# Interface edits in a minibinder against a LuxR-type helix-turn-helix protein

The target is an HTH luxR-type domain-containing protein from Hyphomicrobiales, possibly a single domain of it. Its site is a largely helical surface with a hydrophobic centre and charged edges.

Target sequence: MCALLTLNVLAPKPGPPAAILAKTFRLTPAEAKLACIIARGASPEIAARELKISREMARNQLKSVFAKTDTHRQSELVALLLQVV

Starting design, a 92-residue minibinder: MSSLIAILKKIMSKGNYSKSLRRQVKLLEKMAEALEEEEDPEIALAMRKKILKIAKKILKRNKKLPSFVKRLFKIFIKQVKEEIEEAEAAHQ

Predicted structure:
């Protein structure tokens, strides 16, 4: 699935799937980390907990990811991301 | 690789093809464009491998495409495979 499961606290540099997402869609590192968690089927609330950011911050980053990927629903975003990761 | 995927995208825009297929070809185009700008050879190789995987899945999932479209995908796949082989050989 997403190789970012290996990007826990011991892996400071994102692996190829996160890098590919960032380059393909011009995501910031934070947005790419969020996108990878969402690609696993996690809710924005779960992603916020994993990234140790507020729910509001996660939702704002997700809005940016939607804009950059030209998607409008989380199900649409997940389907797109799963082809890349 | 870029010119062939641009041709495929144009074909997809002119015919009656599924929304899913058109999205996959658009994704391939975006990845190919990003690849042209990528300077890290490890990331570039990973991108090529993912592009290859997506292109193969398109052929596997879309058996009823016109023969000329399937042939173009097969040519694209061959080009990507050759690029992967060249990149892996240069790494050694």
């Amino acid at each position: 699935m997403c190789a970012l499961l290996t990007l826990n606290v011991l892996a400071p540099k994102p692996g190829p799937p996160a890098a590919i997402l960032a380059k393909t869609f011009r995501l910031t590192p934070a947005e790419a980390k969020l996108a990878c968690i969402i690609a696993r089927g996690a809710s924005p609330e779960i992603a916020a907990r994993e990234l140790k950011i507020s729910r509001e911050m996660a939702r704002n980053q997700l809005k940016s990811v939607f804009a950059k990927t030209d998607t409008h629903r989380q199900s649409e975003l997940v389907a797109l991301l799963l082809q890349v990761v | 690789m870029s010119s062939l995927i641009a041709i495929l995208k144009k074909i997809m825009s002119k015919g009656n093809y599924s929304k899913s297929l058109r999205r996959q070809v658009k994704l391939l185009e975006k990845m190919a464009e990003a690849l042209e700008e990528e300077e890290d050879p490890e990331i570039a190789l990973a991108m090529r491998k993912k592009i290859l995987k997506i292109a193969k899945k398109i052929l596997k999932r879309n058996k009823k495409l016109p023969s000329f479209v399937k042939r173009l995908f097969k040519i694209f796949i061959k080009q990507v495979k050759e690029e992967i082989e060249e990149a892996e050989a240069a790494h050694q």

Every structure and binding outcome here is predicted by computation rather than measured. Each candidate edits the working design, meaning the best binder so far, and its edits carry forward only where stated.

## Helices 2 and 3 against the target's C-terminal end

Candidate 1 combines Q24Y in helix 2 with K50W in helix 3. Binder Gln24 hydrogen-bonds to target Gln83, while Lys50 contacts target Val84 and bonds to the Val85 backbone. The pair comes out behind in the prediction, with no reliable placement. Losing either polar link could be responsible.

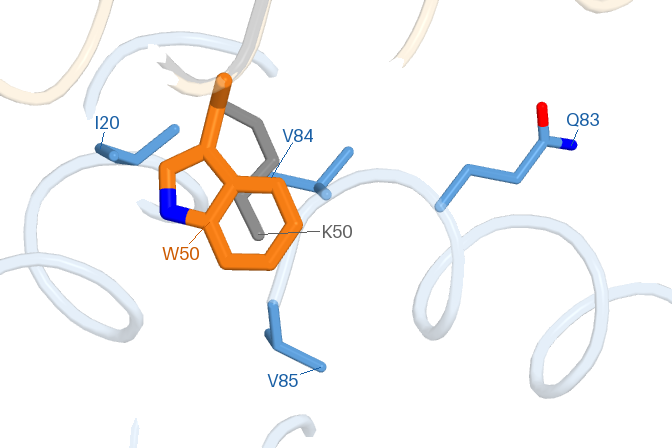
K50W overlaid on the earlier pose near target Val84 and Val85, with the old side chain gray, the new one orange and target residues blue. Each close-up shows one of several predicted models, with close polar atoms joined by dashes; the discussion ignores those that don't recur across predictions.

Candidate 2 pairs Q24I with L27F. Binder Gln24 meets target Gln83, and Leu27, also in helix 2, nestles among target Phe25, Leu80, Gln83 and Val84. The prediction puts it behind and leaves its docking uncertain. Phenylalanine may fit the leucine's niche poorly, though neither edit is isolated.

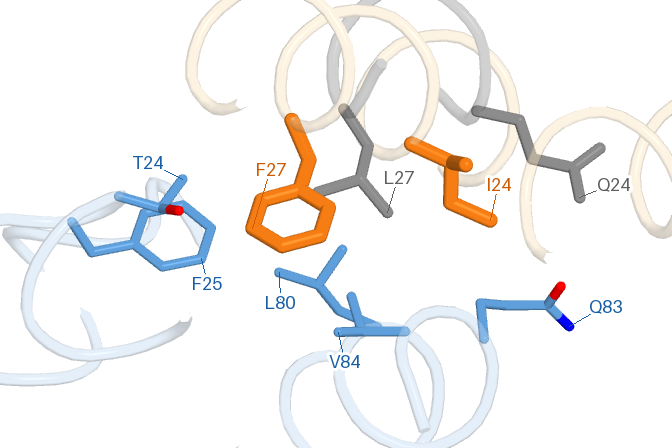
L27F and Q24I beside target Phe25, Leu80 and Gln83.

In candidate 3, R23Y replaces a helix 2 arginine salt-bridged to target Glu76, while K50M and I54Q alter helix 3 residues touching target Gln83 through Val85. It comes out behind, without a dependable pose. The loss of two positive side chains with polar partners is a plausible cause.

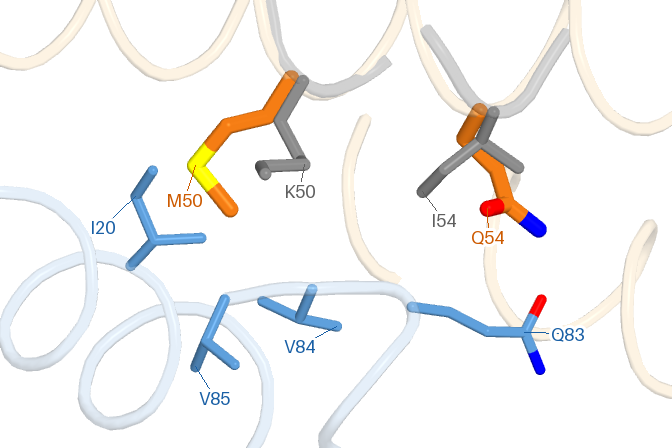
K50M and I54Q overlaid on the earlier pose near target Gln83, Val84 and Val85.

## Helix 2 and the adjoining loop

Candidate 4 carries K30M and E38S. Binder Lys30 in helix 2 lies against target Phe25, and loop residue Glu38 forms a salt bridge with target Lys23. The result is about level with the working design. Both new residues keep touching the same partners, suggesting that this salt bridge is dispensable.

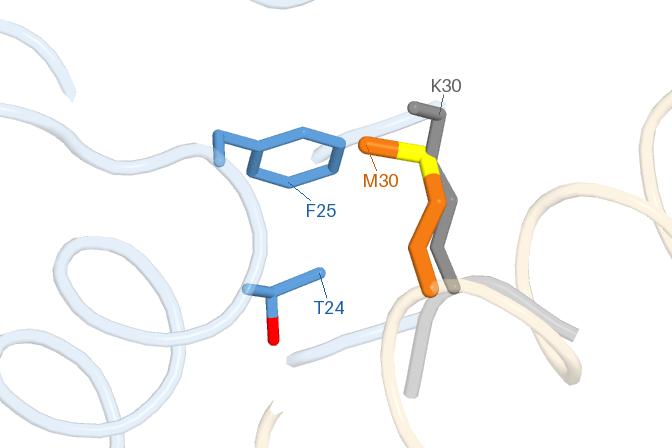
K30M beside target Thr24 and Phe25.

Candidate 5 makes M31L, E38Y and I43F. Binder Met31 in helix 2 touches target Thr24, Glu38 pairs with target Lys23, and Ile43 in helix 3 grazes target Pro16 and Ala19. It falls behind in the prediction. No clear arrangement emerges to show which edit is responsible.

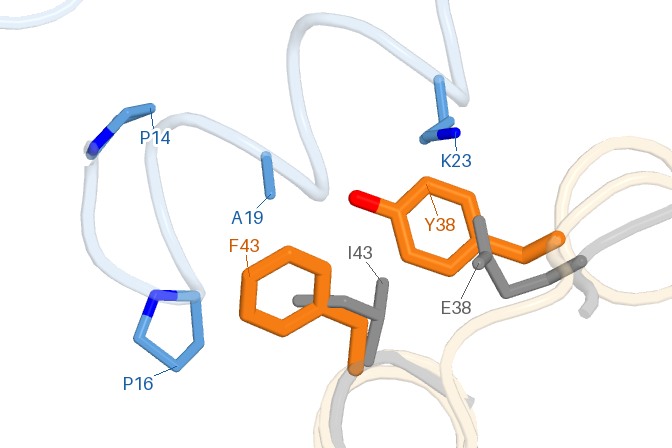
I43F and E38Y overlaid on the earlier pose near target Pro16, Ala19 and Lys23.

With M31L and M47V, candidate 6 replaces the methionines contacting target Thr24 and, from helix 3, target Ile20. It comes out behind and cannot be placed reliably. Branched leucine may lack the reach of binder Met31, although the valine could also contribute.

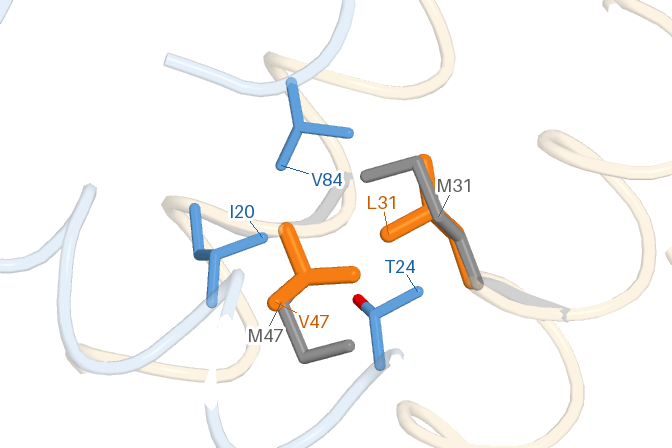
M31L and M47V overlaid on the earlier pose near target Ile20, Thr24 and Val84.

Candidate 7 applies R23N, Q24Y and E38S to the polar partners of target Glu76, Gln83 and Lys23, respectively. The prediction places it behind, with its position unresolved. Since candidate 4 tolerates E38S, the likelier causes lie at binder positions 23 and 24.

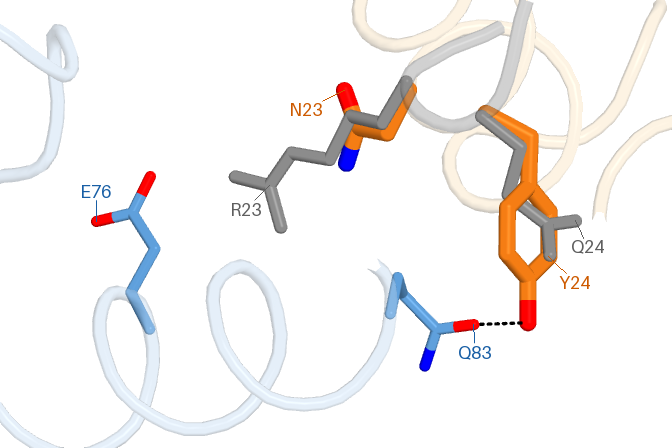
Q24Y and R23N beside target Glu76 and Gln83.

Candidate 8 joins K30R, at the contact with target Phe25, to L72E, at a helix 4 position with no lasting target contact. It comes out far ahead in the prediction and becomes the working design. Binder Arg30 stays against Phe25 and adds a hydrogen bond to the target Lys68 backbone. Binder Met31 gains contact with target Val84, while Gln24 keeps only its hydrogen bond to target Gln83. Arginine's long stem and hydrogen-donating tip plausibly suit this spot, but L72E may share the credit.

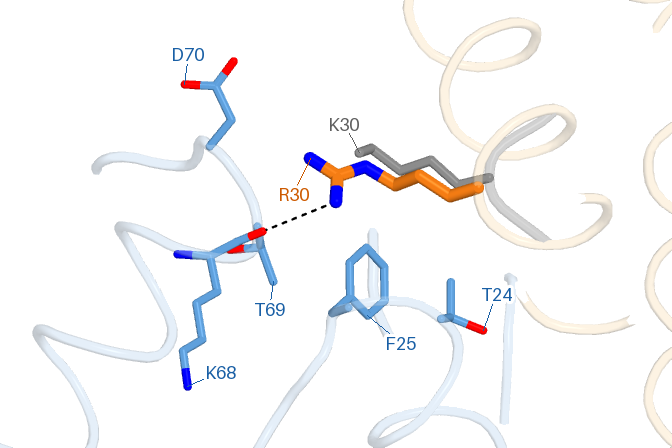
K30R among target Phe25, Lys68, Thr69 and Asp70.

## The target surface from Ala19 to Arg26

Candidate 9 introduces E38W and M47V, where the old residues meet target Lys23 and Ile20, respectively. It finishes roughly even. Binder Trp38 spreads over target Ala19, Ile20 and Lys23, and Val47 still reaches Ile20. Binder Arg23 and Glu37 add contacts with target Leu80 and Lys23. The broader contact brings no evident predicted advantage.

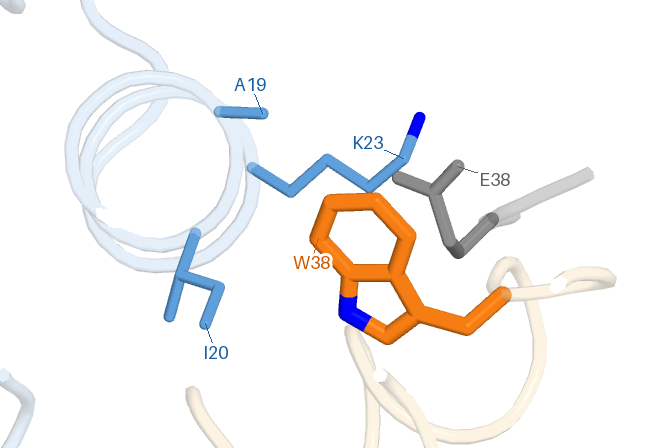
E38W beside target Ala19, Ile20 and Lys23.

Candidate 10 edits helix 3 with I43Y, M47Y and K50A. Binder Ile43 skims target Ala19 and Ile20, Met47 rests on that same isoleucine, and Lys50 engages target Val84 and Val85. It comes out far behind, with no trustworthy pose. Alanine cannot keep lysine's bond to the target backbone, and a ring at position 47 may crowd the interface.

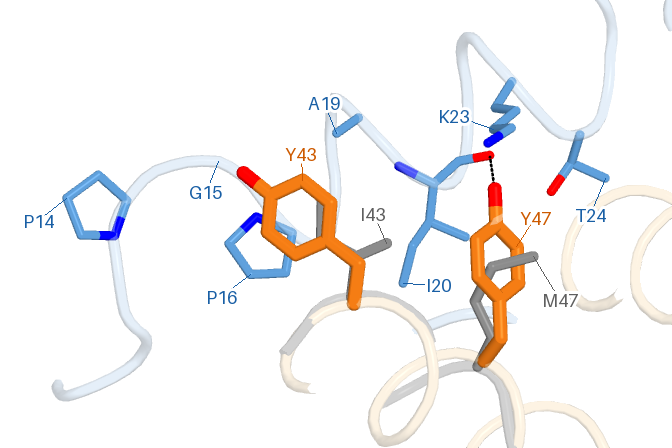
I43Y and M47Y near target Pro16, Ala19 and Ile20.

In candidate 11, R30N replaces the partner of target Phe25 and Lys68, while E37W in helix 2 and E38Y replace glutamates paired with target Arg26 and Lys23. The prediction leaves it far behind and finds no settled binding mode. Shortening residue 30 while removing both salt bridges may cost too much at once.

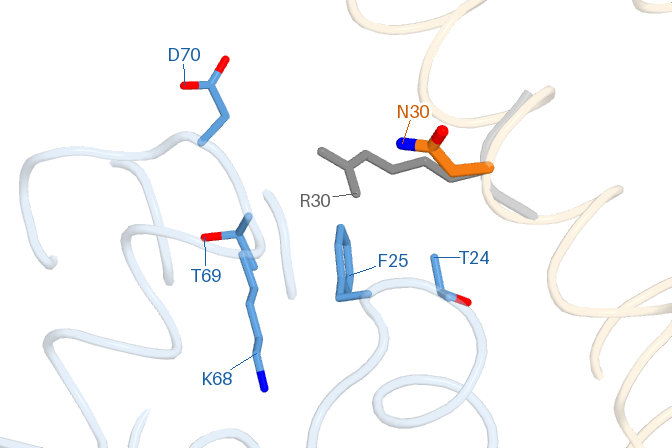
R30N overlaid on the earlier pose near target Phe25 and Lys68.

Candidate 12 makes Q24L and R30W, replacing residues hydrogen-bonded to target Gln83 and Lys68. It comes out about level. Binder Leu24 leans on Gln83, and Trp30 covers target Phe25 and Thr69. Binder Met31 also contacts target Thr24, and Lys57 bonds to target Gln83. These contacts may offset the lost hydrogen bonds.

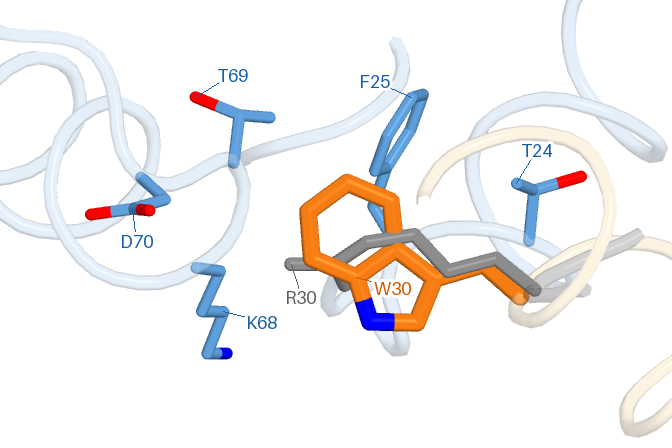
R30W beside target Phe25, Lys68 and Thr69.

Candidate 13 combines A34E, E38D and I54Q. Binder Ala34 in helix 2 and Glu38 both meet target Lys23, while Ile54 only brushes target Gln83. It lands far behind in the prediction, its docking uncertain. Glutamate may be too large for alanine's place, despite the nearby positive charge.

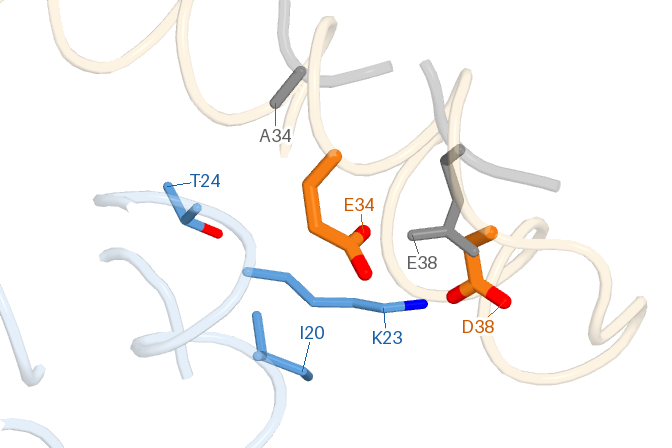
A34E and E38D near target Ile20, Lys23 and Thr24.

## Helix 3 opposite target Ile20

Candidate 14 carries N16P, I43Y and A46R. Binder loop residue Asn16 has no persistent target contact. In helix 3, Ile43 lightly touches target Ala19 and Ile20, and Ala46 grazes target Pro16 and Ile20. The candidate comes out ahead, and all three edits enter the working design. Binder Tyr43 now rests against target Pro16, Arg46 just reaches target Ile20, and the new proline has no stable partner. Binder Arg23 gains a salt bridge to target Asp70 and Ala34 meets target Thr24, while Leu27 loses target Val84. Aromatic rings often pair well with proline, which may help here, though I43Y also appears in candidate 10 and is never isolated.

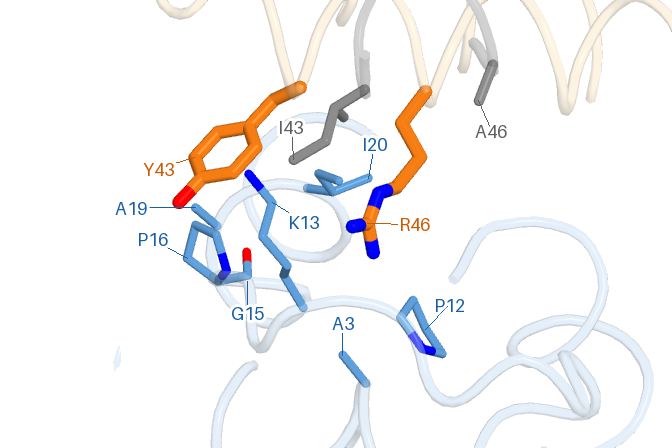
I43Y and A46R near target Pro16, Ala19 and Ile20.

Candidate 15 applies M47H and K50I to the residues contacting target Ile20 and the Val85 backbone. The prediction puts it far behind. Binder His47 keeps Ile20, Ile50 contacts target Ile20 and Val84, and binder Leu27, Tyr43 and Arg46 gain packing. However, the bond to target Val85, the bridge to target Asp70 and binder Ala34's contact with target Thr24 disappear. Added packing apparently fails to make up for them.

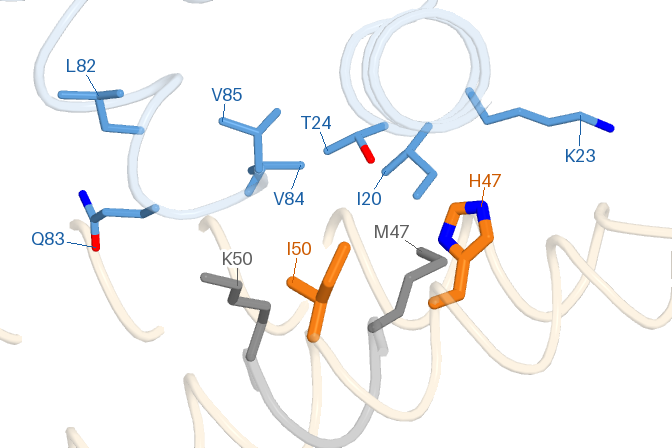
K50I and M47H near target Ile20, Val84 and Val85.

Candidate 16 makes P16G, R46E and K50A. Binder Pro16 has no regular target partner, Arg46 skims target Ile20, and Lys50 bonds to target Val85. It comes out far behind, with no credible placement. Losing the lysine is again a possible cause, as is the drop in positive charge on helix 3.

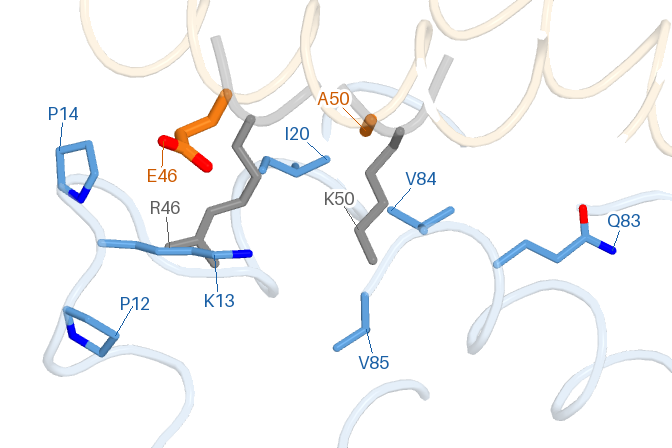
K50A and R46E near target Ile20, Val84 and Val85.

## The contact face of helix 2

Candidate 17 pairs L27M with A34N. Binder Leu27 touches target Phe25, Leu80 and Gln83, and Ala34 sits against target Lys23 and Thr24. The pair falls far behind in the prediction and lacks a well-defined pose. As candidates 2 and 13 suggest, either position may demand a close fit.

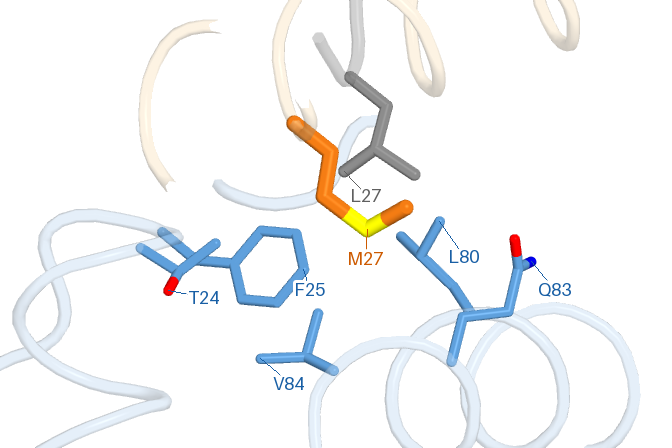
L27M among target Phe25, Leu80 and Gln83.

Candidate 18 combines Q24F, E33R and E37V. Binder Gln24 bonds to target Gln83, while Glu33 brushes target Arg26 and Glu37 forms a salt bridge with it. It comes out far behind, its orientation unresolved. Removing two acids and placing an arginine near the target's arginine may turn attraction into repulsion, though Q24F could also matter.

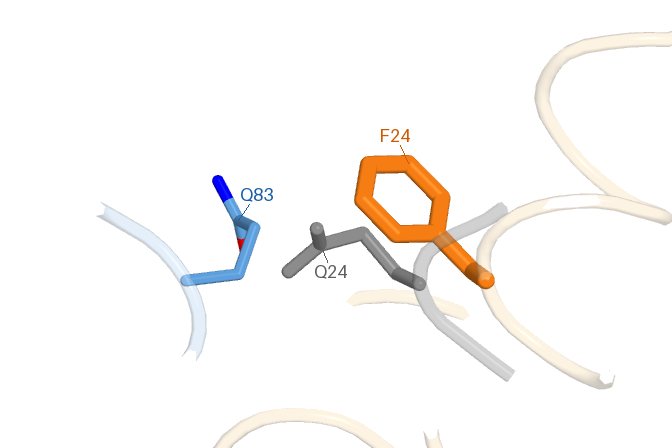
Q24F beside target Gln83.

## The whole interface

The best design is candidate 14, which differs from the start by N16P, K30R, I43Y, A46R and L72E. It comes out far ahead of the starting design in the prediction, with moderate confidence in its interface.

Final sequence: MSSLIAILKKIMSKGPYSKSLRRQVKLLERMAEALEEEEDPEYALRMRKKILKIAKKILKRNKKLPSFVKREFKIFIKQVKEEIEEAEAAHQ

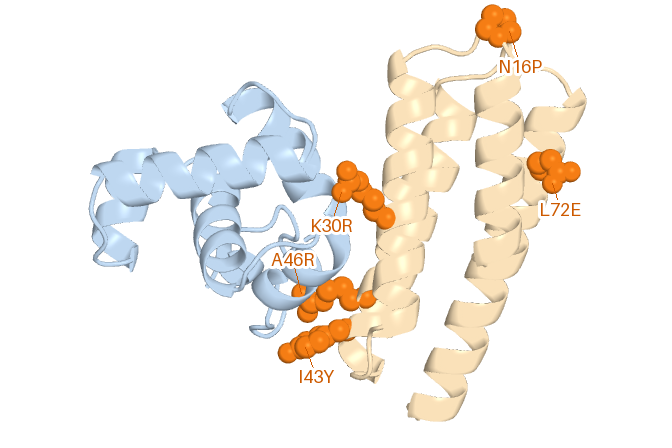
The final complex, with the target pale blue, the binder pale orange and side chains that differ from the start as orange spheres.

The predictions favor a hydrophobic centre of modestly sized side chains: binder Leu27 against target Phe25 and Leu80, Met31 against Val84, a small Ala34 against Lys23 and Thr24, and Met47 against Ile20. Binder position 30 does best with a large residue spanning target Phe25 and the Lys68–Thr69 region, with arginine retained and tryptophan comparable alongside Q24L. Binder Tyr43 extends the contact to target Pro16.

Around this centre, the predictions favor complementary polar partners: binder Arg23 for target Asp70 and Glu76, Glu37 for Arg26, Gln24 for Gln83, and Lys50 for the Val85 backbone. Binder position 38 appears more permissive. Because edits always come in groups, each preference is an inference. On that basis, the changes to avoid in the binder are removing Arg23, Glu37 or Lys50, reshaping Leu27 or Met31, enlarging Ala34, and putting aromatic rings at positions 24 or 47.